# Varying a nanobody against a Bacillaceae thiamine pyrophosphokinase

One glutamate on a strand of Bacillaceae thiamine pyrophosphokinase met the starting nanobody in three ways: through packing, a backbone hydrogen bond and a salt bridge. All structures and binding effects described here were computed, not measured in a laboratory.

Target sequence: MKTINIVAGGPKNLIPDLTGYTDEHTLWIGVDKGTVTLLDAGIIPVEAFGDFDSITEQERRRIEKAAPALHVYQAEKDQTDLDLALDWALEKQPDIIQIFGITGGRADHFLGNIQLLYKGVKTNIKIRLIDKQNHIQMFPPGEYDIEKDENKRYISFIPFSEDIHELTLTGFKYPLNNCHITLGSTLCISNELIHSRGTFSFAKGILIMIRSTD

Starting nanobody: EVQLVESGGGVVQPGGSLRLSCAASGFTISNSPMYWYRQAAGIERELIASILRSGKIAYVDSVKGRFTISRDNSENTMYLQMNSLRAEDTGLYYCAADRSDAGDGFKGFFDYWGQGTLVTVSS

Predicted starting complex, target first:
Amino acid sequence: MKTINIVAGGPKNLIPDLTGYTDEHTLWIGVDKGTVTLLDAGIIPVEAFGDFDSITEQERRRIEKAAPALHVYQAEKDQTDLDLALDWALEKQPDIIQIFGITGGRADHFLGNIQLLYKGVKTNIKIRLIDKQNHIQMFPPGEYDIEKDENKRYISFIPFSEDIHELTLTGFKYPLNNCHITLGSTLCISNELIHSRGTFSFAKGILIMIRSTD
Amino acid sequence: EVQLVESGGGVVQPGGSLRLSCAASGFTISNSPMYWYRQAAGIERELIASILRSGKIAYVDSVKGRFTISRDNSENTMYLQMNSLRAEDTGLYYCAADRSDAGDGFKGFFDYWGQGTLVTVSS
């Protein structure tokens, strides 16, 4: 399985231990201060993005010393540096893209990061946003299996851009059978699996799923 | 090796019919939800029909009543019968399926795609 992990510049205290997400088939990318976060974890990124205006002179020297051959790319003003990094990753056609350092701070940045999940739906590449408490993914219509995870036991479903038609939740504490969920509804927040596995399906719409913990 | 191979596309007049086939190898189609997508020039790929593991079928509004999805488990093949074709149905038609053995806790999300078969509706 080919994985590309992107670390953006969100607060470090919300980013899980990155060493648990690395293996032989994983590439790492830094965005803005996320490049420093990767170096602090002992990870050398293969690419970096951003103008680095949010890092100190000492941090910039650390990057230059640790990765002297690293090329740094900067977005045009019509997209963010994370947006550019995601486009780079999508072109590589990995099995999954995981993005860290995208929560905390300004809510407009977080909502913008949620918008970027739609690129995975358009390209049929799985994208997961990750912080210490949350895994966030976006799904086109279909049928999907999920496994119980005691570390992220709450499961919430949020319509993204339109109503969700025929939402069916099987193996959940609060099951649903062919339910219509209007855009803007909070009906499907804070569910849980009652068995080791469950299934969700829907016929129309674009669905955000968040797995979370307190 | 999992493969999905679409066939049955072609040129047809408005109001005509075509039957698309999606032959699968390397897995059993009844064990996976399966999908038909289409892509017109300059437009994002769109889901048009699905058949779930249970046999439950769904269509988008623009094809409902004109298109029929089905599968033949003995031939390991999914079909799309397209009737009353319109110019806006022109595009590249893909079938898709999920990998059933993904172990990341979020199974599904279309691991396998065919190469597509072209449908042209023109006078």

That glutamate was target E143, surrounded by binder P33 and Y35 from CDR1 and L52 and R53 from CDR2. Numbering is sequential along each chain, with no antibody scheme applied. Each design was compared with its parent sequence, the best one up to that point.

## K56->R

K56->R left the binder about as sticky toward the target as before, by prediction. In CDR2, the lysine had formed a salt bridge with target E166 and a hydrogen bond with N178. Arginine hydrogen-bonded to target T168 instead, apparently a roughly even exchange. K56 stayed.

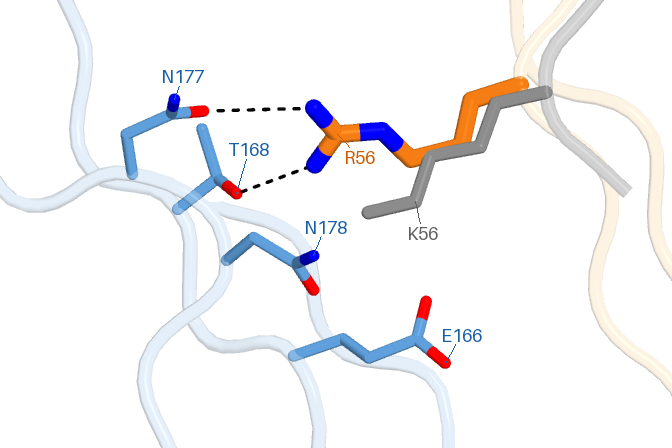
K56->R, with the old side chain gray, the new one orange and target E166, T168 and N178 blue. Throughout, dashed lines are the polar contacts of just the one model drawn; some don't hold up in repeat predictions, and the text doesn't count them.

## D104->S

In predicted binding, D104->S was a large step backward from the parent sequence. This CDR3 aspartate had paired with target K126 and R128. The variant could not be placed reliably, perhaps because neutral serine cannot replace those salt bridges. The change was dropped.

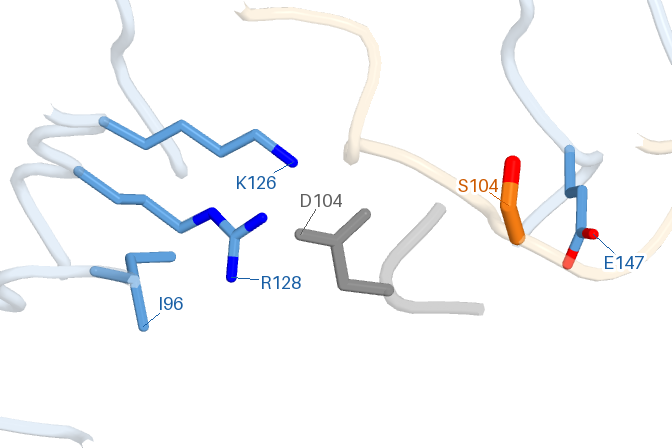
D104->S laid onto the parent's pose, near target K126 and R128.

## K56->H and G108->Y

K56->H with G108->Y was predicted to make the nanobody bind far worse, and neither was kept. Histidine, shorter and mostly neutral, probably could not sustain the salt bridge to target E166. In CDR3, G108 had only grazed target K126 and Y144, but tyrosine may have crowded or stiffened the loop. No dependable pose emerged, and either change could have been responsible.

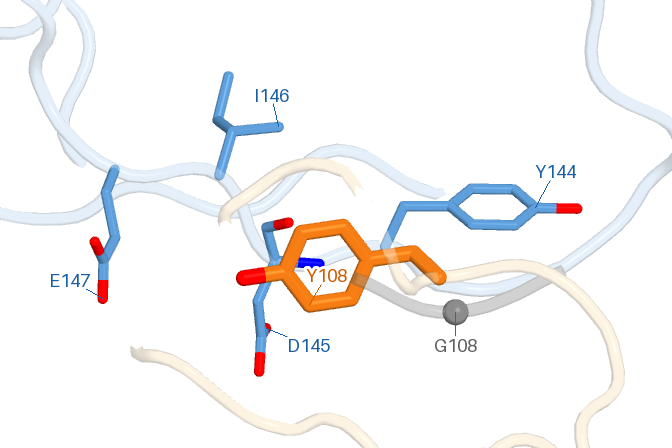
G108->Y beside target Y144, D145, I146 and E147.

## Y35->S and R53->Y

Under Y35->S and R53->Y, the modelled interface became far weaker, with no trustworthy pose. Binder Y35 had rested on target G142 and hydrogen-bonded to the E143 backbone, while binder R53 formed salt bridges with E143 and D145. Losing both the ring at 35 and the charge at 53 plausibly loosened the hold on this acidic strand. The pair was discarded.

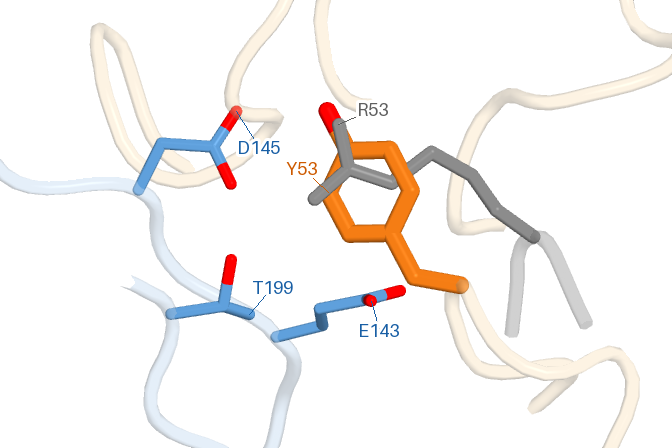
R53->Y laid onto the parent's pose, with target E143, D145 and T199.

## R53->Q and F109->Q

The computed effect of R53->Q with F109->Q was severely detrimental, so the parent sequence stood. In CDR3, F109 had nestled against target G120, N124, I125, K126, P140 and Y144. The glutamines removed this aromatic ring and the charge facing target E143 and D145. The resulting pose was uncertain, and the two costs could not be separated.

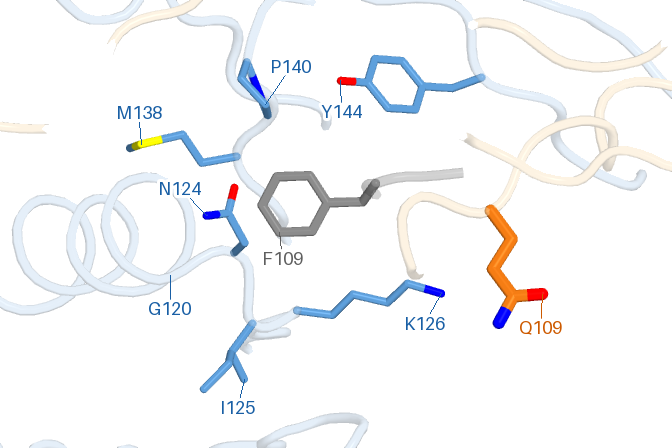
F109->Q laid onto the parent's pose, among target N124, I125, K126, P140 and Y144.

## A58->Y

A58->Y rendered the binder stickier in the prediction. The CDR2 alanine had just brushed target A203, whereas tyrosine lay against E166, F202 and A203. Its broad ring probably covered surface that a methyl group could not reach. This design became the parent sequence.

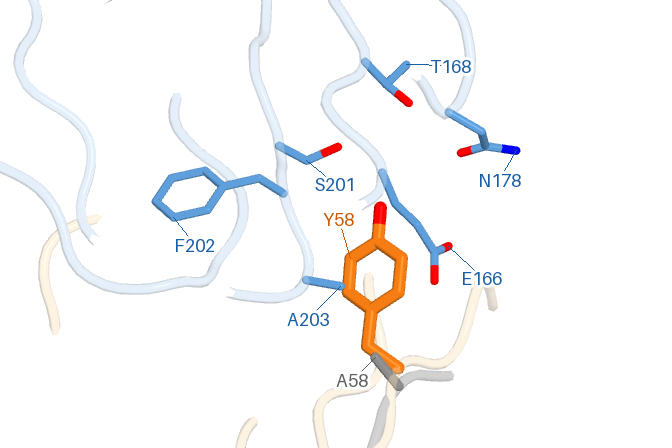
A58->Y with target E166, F202 and A203.

## F110->P

For computed binding, F110->P was a step backward and was not adopted. In the parent sequence, this CDR3 phenylalanine leaned on target N124. Proline found no lasting contact, and a salt bridge between binder framework E44 and target K122 also disappeared. Both losses may have contributed.

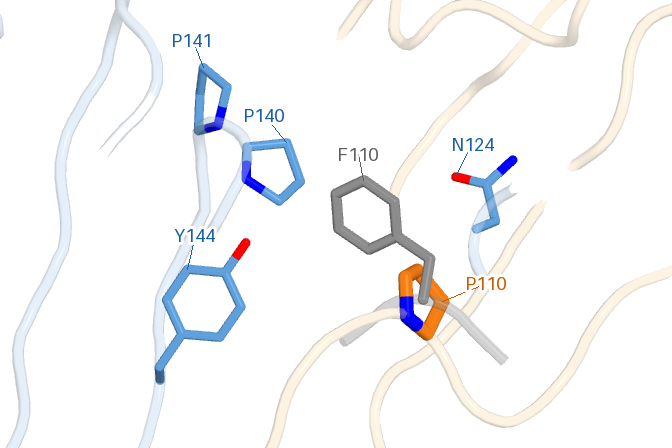
F110->P near target N124, P140, P141 and Y144.

## P33->A and R53->K

P33->A with R53->K was expected to make the nanobody bind far worse, and the pair was set aside. Both original residues had pressed against target E143, and the variant had no convincing pose. Lysine preserved the charge but lacked arginine's forked hydrogen-bonding group, while alanine may have relaxed CDR1. A positive charge at 53 was not enough in this combination.

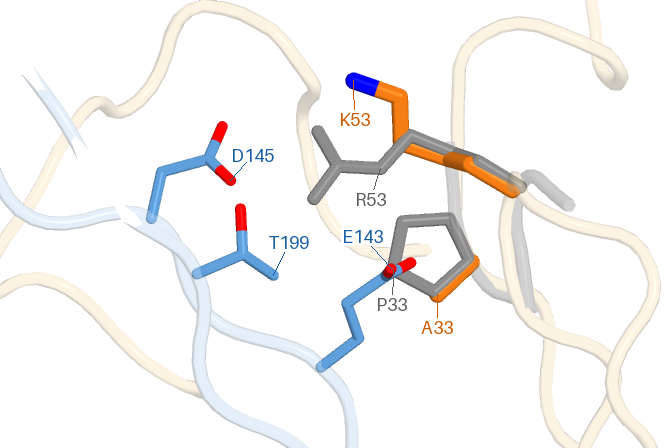
P33->A and R53->K laid onto the parent's pose, by target E143 and D145.

## Y58->A and F110->I

With Y58->A and F110->I, the predicted interface became weaker, and both were dropped. Alanine kept only target A203 of the tyrosine's partners. Isoleucine touched target N124 and hydrogen-bonded to it through its backbone. The pose shifted, adding other CDR3 backbone hydrogen bonds but costing packing by binder F106, K107 and W113. Removing Y58 probably contributed, given its earlier benefit.

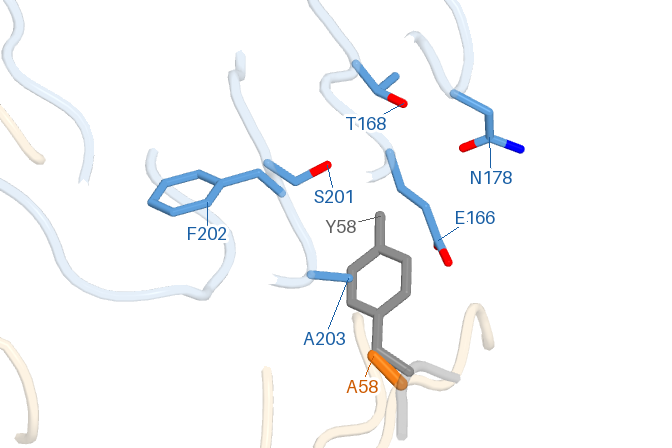
Y58->A with target E166, F202 and A203.

## Y58->R and F109->H

The modelled effect of Y58->R with F109->H was strongly unfavorable, leaving the parent sequence in place. Binder Y58 had covered the patch around target F202, and binder F109 the one around target I125 and F139. More polar replacements may have suited these surfaces poorly, though no reliable pose was available to show it.

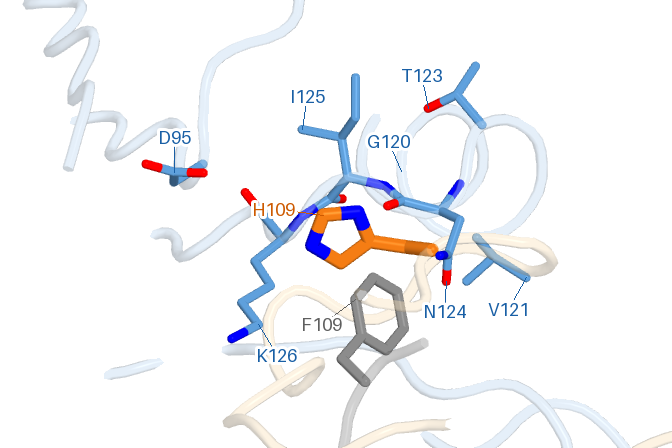
F109->H laid onto the parent's pose, near target N124, I125 and K126.

## Y35->L and Y58->H

Y35->L and Y58->H together rendered the binder far less sticky by prediction, and neither was retained. Leucine had no hydroxyl to offer the backbone of target E143, and histidine brought a smaller ring to target F202 and A203. Either might explain why the variant found no settled position.

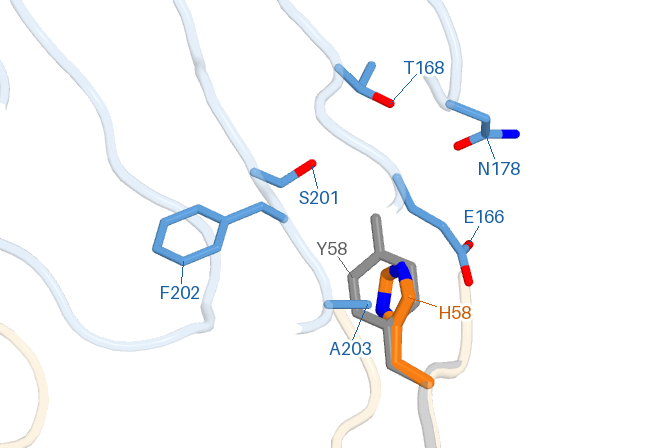
Y58->H laid onto the parent's pose, beside target E166, F202 and A203.

## D98->L and F109->Y

In predicted binding, D98->L with F109->Y was an improvement, and this design became the parent sequence. In CDR3, D98 had scarcely reached target E143, and leucine made no steady contact. The pose shifted, with binder residue 109 leaving its packing site to hydrogen-bond with target R197.

Binder A102 now lay against target F139 and F200 and formed a backbone-to-backbone hydrogen bond with D145, while binder F106 and K107 lost earlier packing. Removing a negative charge near an acidic strand may have favored this arrangement, but neither change was tested alone.

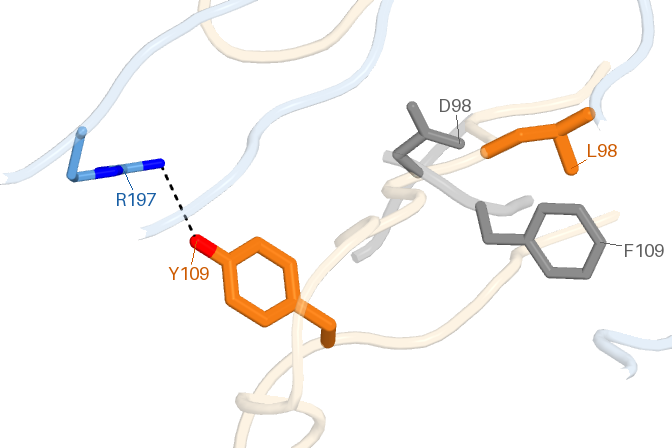
D98->L and F109->Y with target R197, the old binder laid onto the new pose.

## D104->Y

D104->Y was computed to make the nanobody bind far worse and was rejected. Although the aspartate now sat near the like charge of target D149, it still formed a salt bridge with R128. Tyrosine, like serine earlier, gave no credible pose, suggesting that the attraction mattered more than the repulsion.

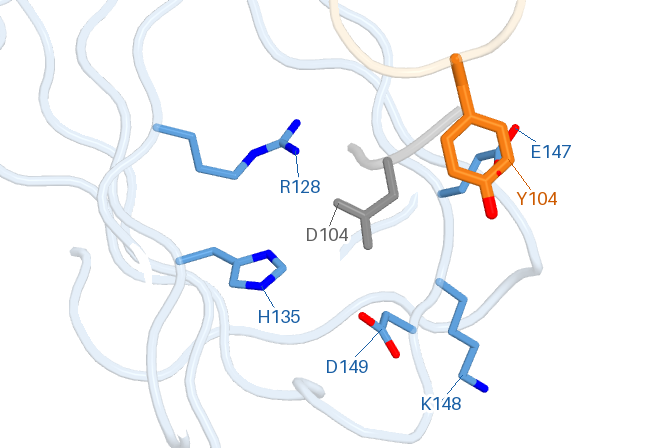
D104->Y laid onto the parent's pose, near target R128 and D149.

## F106->W

Under F106->W, the predicted interface became far weaker, so F106 stayed. In the shifted CDR3, its ring had rested against target M1 and I96. Tryptophan is also aromatic, but its larger ring system may not have fitted this hydrophobic spot. Its placement was too uncertain to confirm that.

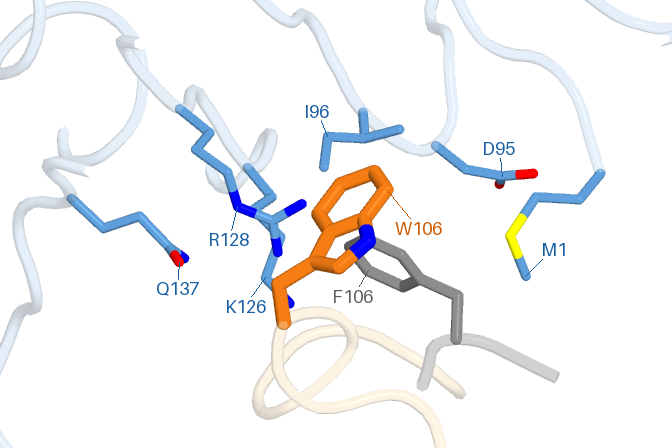
F106->W laid onto the parent's pose, among target M1, I96, K126 and R128.

## Y58->W and F106->R

The expected effect of Y58->W with F106->R on binding was highly detrimental, and neither was carried forward. Tryptophan added bulk by target F202, while arginine brought positive charge to the spot formed by target M1 and I96, near K126 and R128. With no dependable pose, crowding and repulsion both remained possible causes.

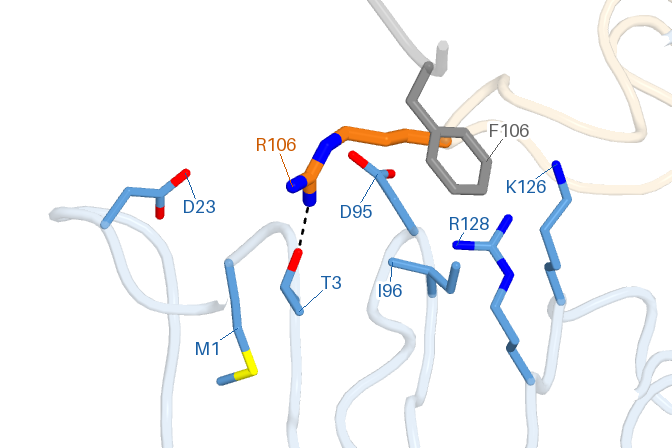
F106->R with target M1, I96, K126 and R128.

## Y109->F and F110->P

Y109->F with F110->P rendered the modelled binder stickier, and both were kept. Binder residue 109 lost its hydrogen bond to target R197 and found no steady partner. F110 had only skimmed target M1, and proline similarly skimmed target D95. These contacts did not explain the gain, although binder F106 regained packing against target R128.

Proline may have steadied the rearranged loop. It had been unfavorable earlier, when F110 still had packing to lose, so the value of a change can depend on its setting.

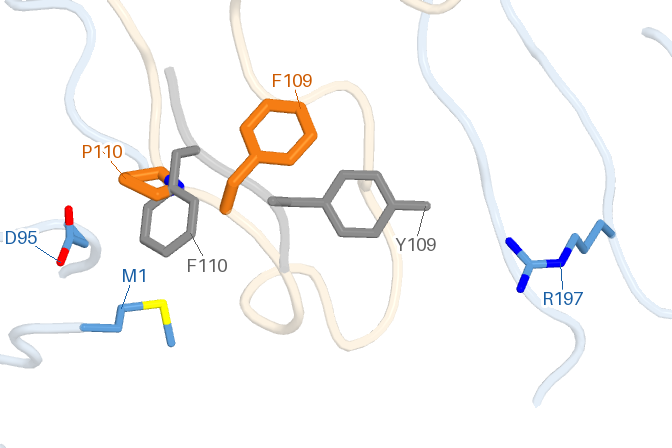
Y109->F and F110->P with target M1, D95 and R197.

## The best design

The best design carried A58->Y, D98->L and F110->P, with position 109 back at phenylalanine. It was predicted to bind far better than the start, and its interface was modelled with confidence.

Final nanobody: EVQLVESGGGVVQPGGSLRLSCAASGFTISNSPMYWYRQAAGIERELIASILRSGKIYYVDSVKGRFTISRDNSENTMYLQMNSLRAEDTGLYYCAALRSDAGDGFKGFPDYWGQGTLVTVSS

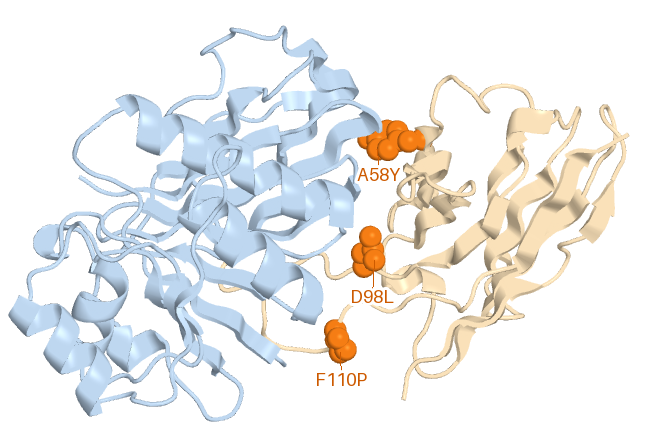
The final complex, with the target pale blue, the binder pale orange and binder Y58, L98 and P110 as orange spheres.

## What this target wanted from a binder

The predictions favored enclosing target E143 with binder P33, Y35, L52 and R53, the arginine also pairing with target D145. They favored tyrosine at 58 over target E166, F202 and A203, the only gain traced to a single change. Position 56 accepted either lysine or arginine.

In CDR3, they favored phenylalanine at 106 against target M1 and I96, and a loop that brought the backbones of binder S100 and A102 to target D145. L98 and P110 accompanied that arrangement, perhaps by shaping it. Aspartate was preferred at 104 wherever tested, although its salt bridges were absent from the final model.

The predictions argued against serine or tyrosine at 104, tryptophan at 106, and proline at 110 while phenylalanine there still packed against the target. Every design that altered Y35 or R53 also fared far worse, though always with a second change present.